The target was a bacterial cupin type-2 domain-containing protein.

Target sequence: MNILHKEEGTKVELAEECTVLEYHLNDKDINVAVADINGRYPLEGRIVNEVCKEIGYIIEGEGIIVIEDQEIKLKKGSAVLINSGERYYWEGKMKMLISCTPEWYPEQHRDVE

Starting nanobody, numbered sequentially along its chain: EVQLVESGGGLVQPGGSLRLSCTASGMIRNFRTMGWYRQAPGNQRELAATISRSGRTKYADSVKGRFTISRDKNTVYLQMNSLKPEDTAVYYCHLLKPLGFWGVEDYWGQGTQVTVSS

Backbone model:
Amino acid sequence: MNILHKEEGTKVELAEECTVLEYHLNDKDINVAVADINGRYPLEGRIVNEVCKEIGYIIEGEGIIVIEDQEIKLKKGSAVLINSGERYYWEGKMKMLISCTPEWYPEQHRDVE
Amino acid sequence: EVQLVESGGGLVQPGGSLRLSCTASGMIRNFRTMGWYRQAPGNQRELAATISRSGRTKYADSVKGRFTISRDKNTVYLQMNSLKPEDTAVYYCHLLKPLGFWGVEDYWGQGTQVTVSS
Repeated sequence: MNILHKEEGTKVELAEECTVLEYHLNDKDINVAVADINGRYPLEGRIVNEVCKEIGYIIEGEGIIVIEDQEIKLKKGSAVLINSGERYYWEGKMKMLISCTPEWYPEQHRDVE
Repeated sequence: EVQLVESGGGLVQPGGSLRLSCTASGMIRNFRTMGWYRQAPGNQRELAATISRSGRTKYADSVKGRFTISRDKNTVYLQMNSLKPEDTAVYYCHLLKPLGFWGVEDYWGQGTQVTVSS
């Protein structure tokens, strides 16, 4: 069992439009963070996880996810499952819980158009 | 891949000026910062200046007021004025890029020599 309170999280400004509070729970099968998005993230192109699946849950705010050929509106309480191989970006003003399984690692990440 | 190509180094007398440039190719709009680090022989590589995508700048204390970093699209510039012998170093272009929500990646140029001597 591993427990971290908000004060023990690591705040990282990934971009001007995206700040993340990382919870380093030290597990190879799952990780979690809280992202604050204000704008399009990533700014250009899309993210692909070749191995990992990612869940986003909207804690507050609203926006969209664009995934493959679909634009989907998101609001407080929305949950999104992004499967490995899917090409996506977020856009909006929203705070969301993000979780990834297995634990994210850089070799499976791709930046695409 | 992001690739960084530097130019503008050289030999200059104390009090002189040089302008370094660094052009990034690849997927460049998703960067967090671009900037310049420098390394003198026998020393650690240290920050000289950075600029964020929105134009926020940061300078090492040793260069404040003498160096100016700026950016035009894919190219970052370092204007170096009032150069001193202690500015002699290899200057490396640096780009910091986020990888989704979970990671960051550094990119480095090949380095350009700046030599300040009589």

All structures and binding outcomes here were predicted by computation, not measured.

As for R32->K in CDR1, the binder ended up with about the same predicted binding. Lysine kept arginine's packing on target E13 and the hydrogen bond to its backbone but lost the salt bridge, apparently at little cost. The starting design remained the incumbent.

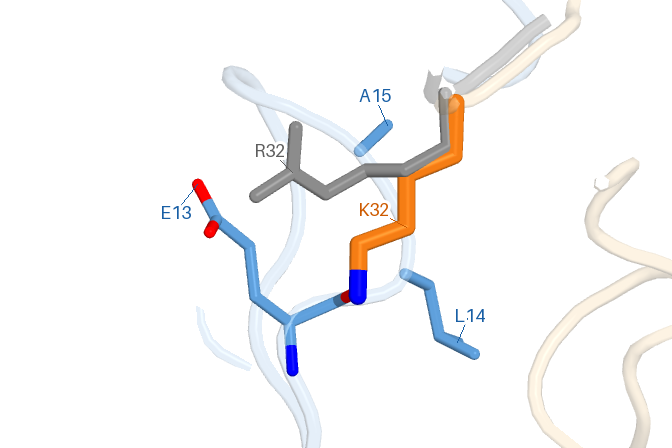
R32->K beside target E13 and L14, with the old side chain gray, the new one orange and target residues blue. Throughout, dashed lines are the polar contacts of just the one model drawn; the text counts only contacts that most of the models share.

The N30->S + G100->Y mutant was dropped, with far worse predicted binding. In CDR1, N30 had hydrogen-bonded to the backbone of target L43 and E44, while in CDR3 the backbone of G100 had bonded to target Y41. The mutant could not be placed reliably, and the effects of shortening one residue and enlarging the other could not be separated.

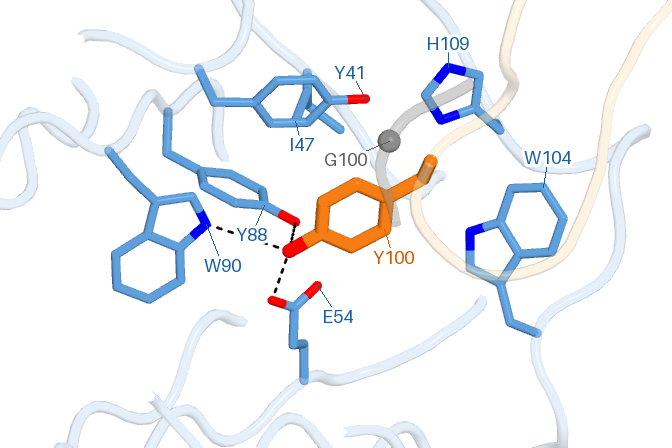
G100->Y among target Y41, I47, W90 and W104.

R29->V + V104->A yielded a binder expected to grip far less firmly than the incumbent. R29 in CDR1 had formed a salt bridge with target E44, whereas the binder's V104 in CDR3 only grazed target L14. No dependable complex emerged. Losing the charge seemed the likelier cause, though neither change was tried alone.

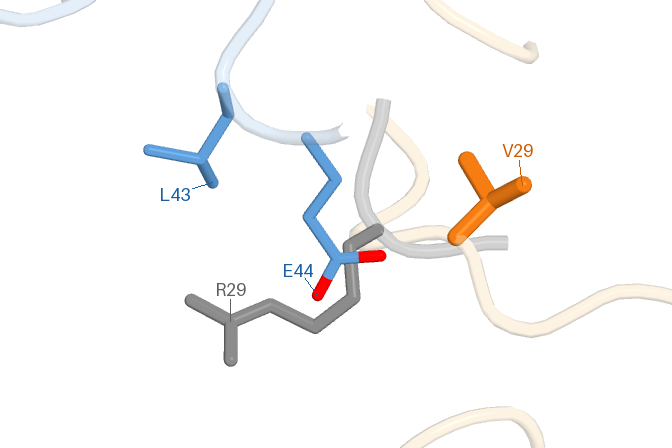
R29->V near target L43 and E44, with the mutant laid onto the earlier pose.

With L99->F + G100->P in CDR3, the binder ended up binding worse in the model. F99 kept leucine's contacts with target W104 and H109 and added P106. Proline, which has no backbone NH, lay against target L14 and W104, and the bond to Y41 disappeared. The pose shifted, so the new contacts came alongside losses elsewhere, including the binder's F101 packing on target C18.

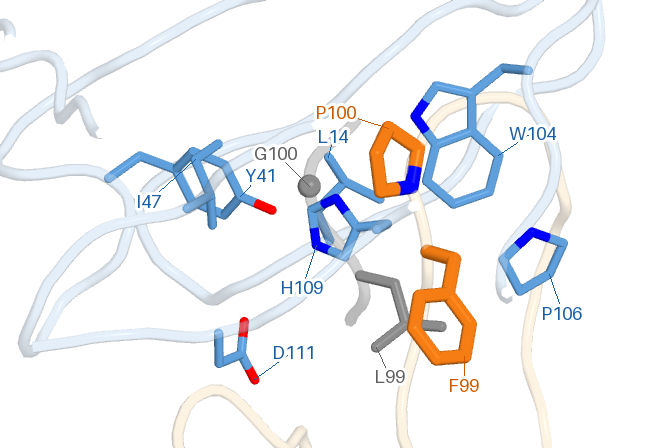
L99->F + G100->P with target L14, Y41, W104, P106 and H109.

The F101->M mutant brought no predicted gain or loss and was set aside. This CDR3 phenylalanine sat in a hydrophobic pocket of target C18, A35, I37, Y41, W90, M96 and I98. Flexible methionine kept part of that lining and reached I47, suggesting that the pocket needed nonpolar bulk more than a ring.

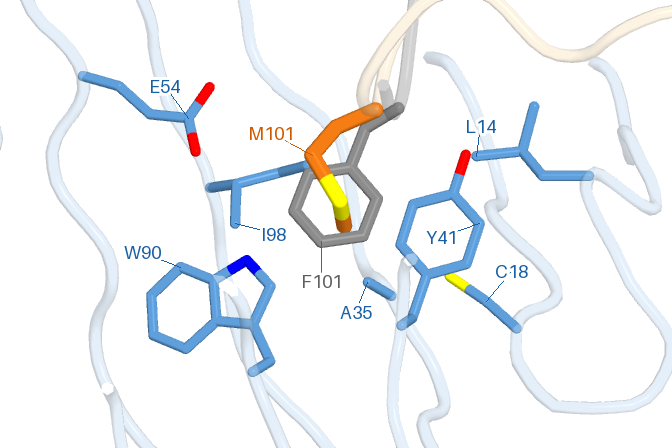
F101->M among target C18, A35, Y41, W90 and I98.

G100->V yielded a far weaker predicted grip. No convincing pose replaced the one in which glycine bonded to target Y41. A branched side chain may have crowded the site or restricted the backbone shape that glycine allowed.

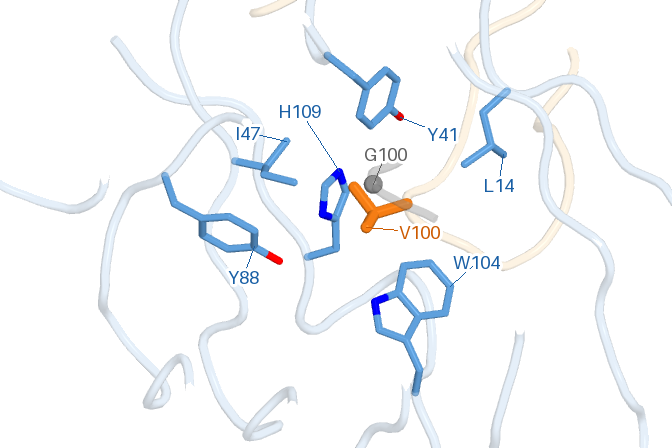
G100->V near target L14, Y41 and W104.

As for L96->W in CDR3, the binder ended up with better predicted binding and became the incumbent. Leucine had made no lasting contact, while the larger tryptophan just brushed target E13 and L14. So light a touch hardly explained the gain, although the ring may also have supported the binder's own loop.

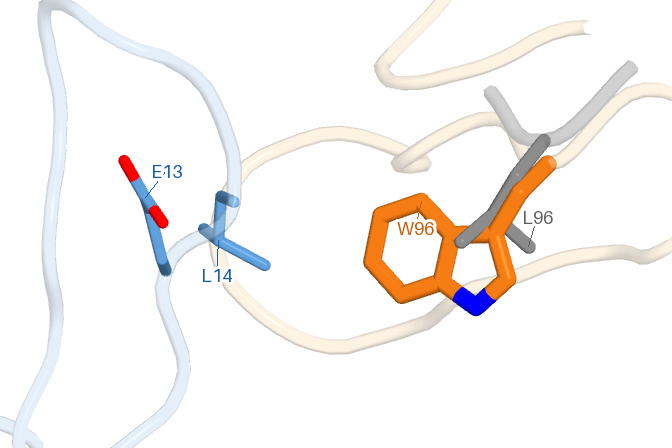
L96->W beside target E13 and L14.

The N30->M mutant was discarded, its computed binding far worse. Asparagine's amide had hydrogen-bonded to the backbone of target L43 and E44, which a methionine side chain cannot do. No reliable pose was found, suggesting that this polar link helped position CDR1.

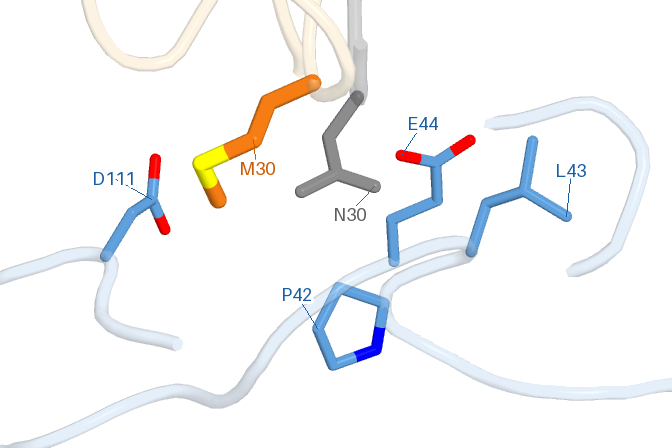
N30->M near target L43 and E44, with the mutant laid onto the earlier pose.

W102->V in CDR3 yielded a binder predicted to hold on far less firmly. Tryptophan had spread across target N31, V32, A33, I98, S99, C100 and W104. Valine is also hydrophobic but was probably too small to cover that surface, and the model settled on no trustworthy complex.

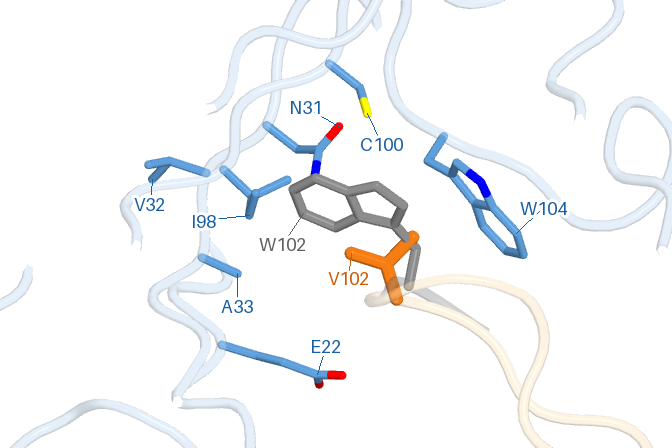
W102->V among target N31, V32, A33, I98, C100 and W104.

With W102->Y + G103->V, the binder ended up with worse predicted binding. Of tryptophan's partners, tyrosine kept only target C100 and W104. V103 packed on target W104, which glycine had merely skimmed, and neighbouring binder residues gained contacts with target L14 and V20. These apparently could not make up for the smaller ring, though V103 may have carried its own cost.

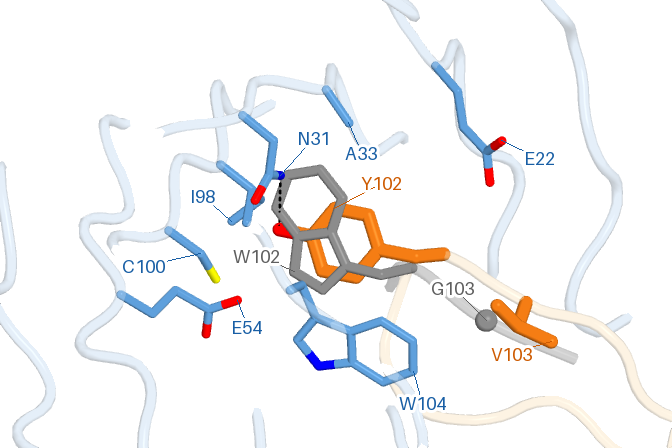
W102->Y + G103->V with target N31, A33, I98, C100 and W104.

The R32->K mutant, now made alongside W96, was a keeper, predicted to bind better. This time lysine retained the salt bridge to target E13 as well as the packing and backbone hydrogen bond. Arginine had made the same contacts, so they did not explain the gain. The comparison with the earlier attempt showed that a change's outcome could depend on its background.

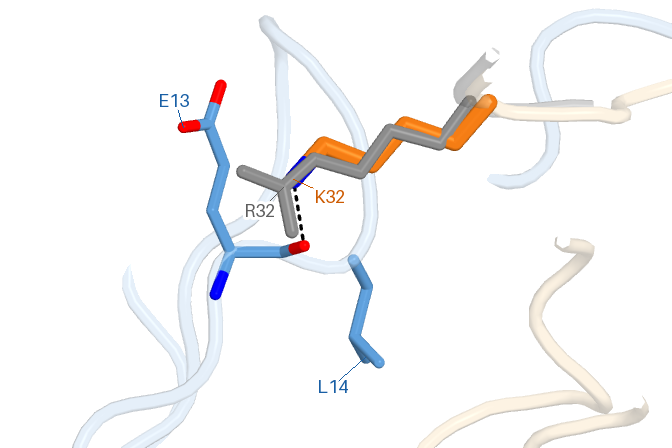
R32->K beside target E13 and L14.

G100->I yielded a much looser modelled grip than the incumbent's. Isoleucine packed on target V20 and W104, but the bond to Y41 was gone and the binder shifted. Its R29 also lost the links it had by then formed to target D111 and V112. As with valine, a side chain here seemed incompatible with the loop's original seating.

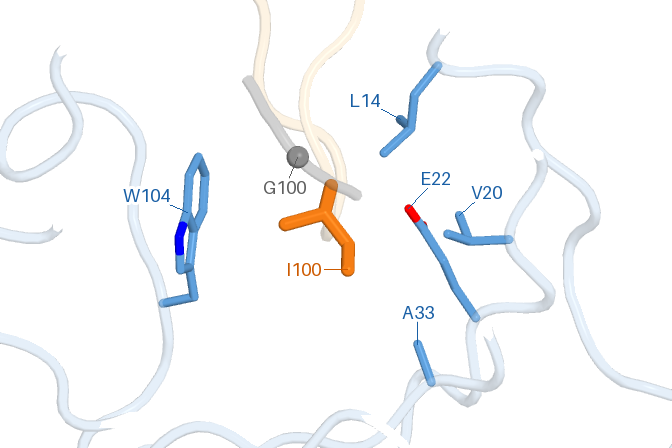
G100->I near target V20 and W104, with the old binder laid onto the new pose.

As for R53->W + E105->V, the binder ended up binding better in the prediction, and both changes were carried forward. In CDR2, R53 had packed on target L43 and formed a salt bridge with E44. Tryptophan lay against both and hydrogen-bonded to E44, offering a broad nonpolar face while keeping a polar link. Position 105 in CDR3 made no steady contact either way, though removing a negative charge might suit this acidic target. Elsewhere, binder W96, P98 and F101 gained packing on target V12, Y41 and V20 respectively, while CDR1 lost some contacts. Neither change could be credited alone.

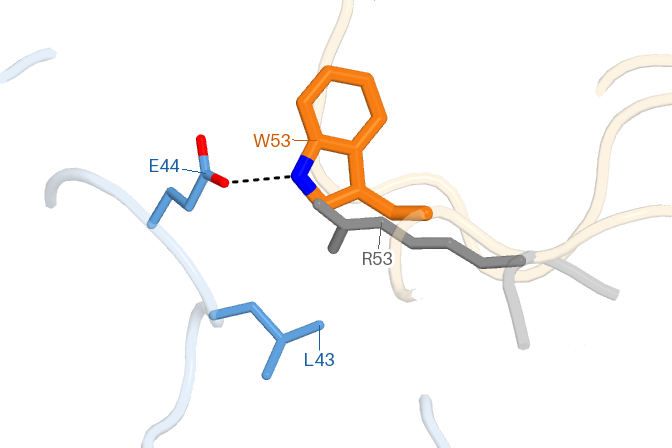
R53->W beside target L43 and E44.

The F101->M mutant again gave no predicted gain or loss, so phenylalanine stayed. Methionine filled nearly the same pocket, trading target V20 for L14, while binder P98 lost its packing on target Y41. The pocket had now tolerated this change in two backgrounds.

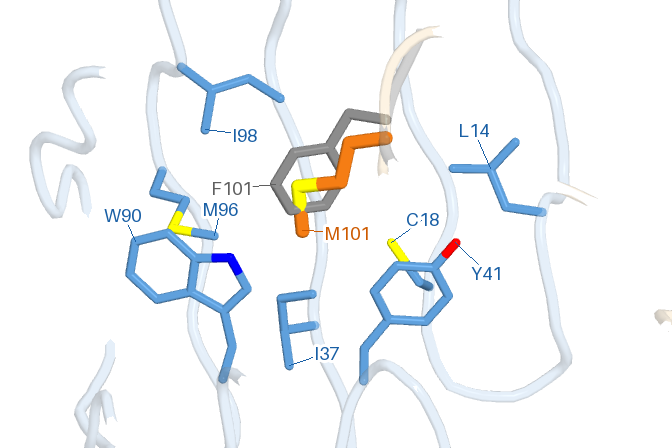
F101->M among target L14, C18, I37, Y41, W90, M96 and I98.

R29->P + G100->E yielded a binder expected to grip far less firmly. R29 had been bonded to the backbone of target V112 and paired with E113. In the mutant's different pose, proline rested on target P106, while E100 lacked the Y41 bond and sat near the like charge of target E54. Either the lost attraction or the new repulsion could have contributed.

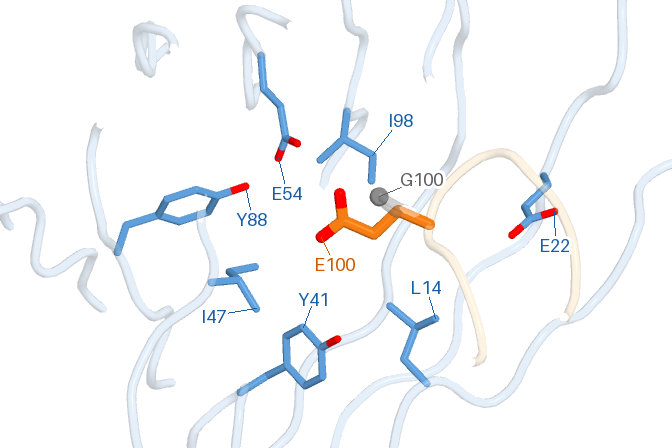
G100->E near target L14, Y41 and E54, with the old binder laid onto the new pose.

With R29->N, the binder ended up with far worse predicted binding. Asparagine packed on target P42, E44 and D111 and bonded to the backbone of E44 and R46, but gave up arginine's links to V112 and E113. Binder N30, K32 and W53 each lost a hydrogen bond too. The short, neutral side chain apparently could not replace arginine's reach and charge, despite its new contacts.

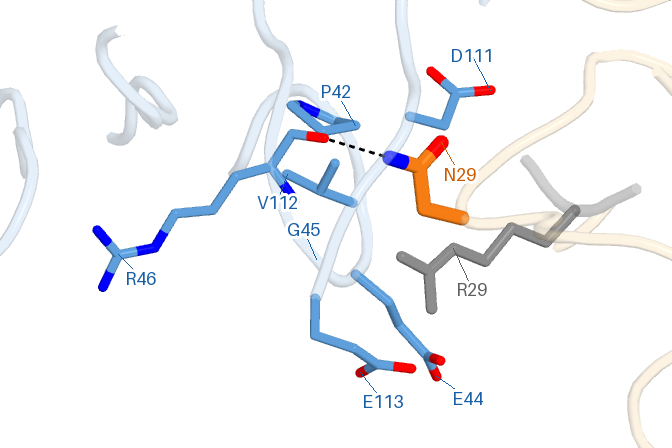
R29->N among target P42, E44, R46, D111, V112 and E113.

The best design overall carried R32->K + R53->W + L96->W + E105->V. It had a confidently modelled interface and was predicted to bind far better than the start.

Final sequence: EVQLVESGGGLVQPGGSLRLSCTASGMIRNFKTMGWYRQAPGNQRELAATISWSGRTKYADSVKGRFTISRDKNTVYLQMNSLKPEDTAVYYCHLWKPLGFWGVVDYWGQGTQVTVSS

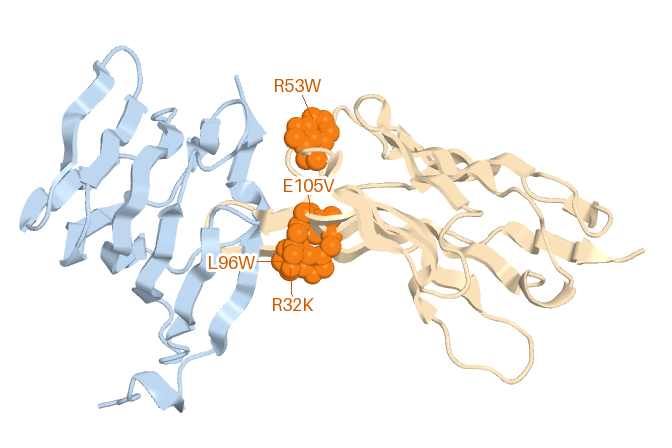
The whole final complex, with the target pale blue, the binder pale orange and side chains that differ from the start as orange spheres.

The predictions favored a hydrophobic CDR3 core. Binder position 101 suited phenylalanine or methionine in the pocket around target Y41, W90 and I98, and position 102 suited tryptophan across target N31 to A33 and I98 to C100. Glycine at binder position 100 preserved the backbone bond to target Y41, and every mutant replacing it fared worse.

Around that core, the predictions favored positive or polar side chains facing the target's acidic surface: binder R29 by target E113, N30 on the backbone of E44, and K32 by E13. Binder R56 and K97 also paired with target E16 and D111, though neither was varied. Tryptophan was favored at binder position 96, beside target V12 and L14, and at 53, against target L43 and E44, when accompanied by V105. The changes to avoid were adding a side chain at binder position 100, shrinking W102, and removing the charge of R29 or the amide of N30.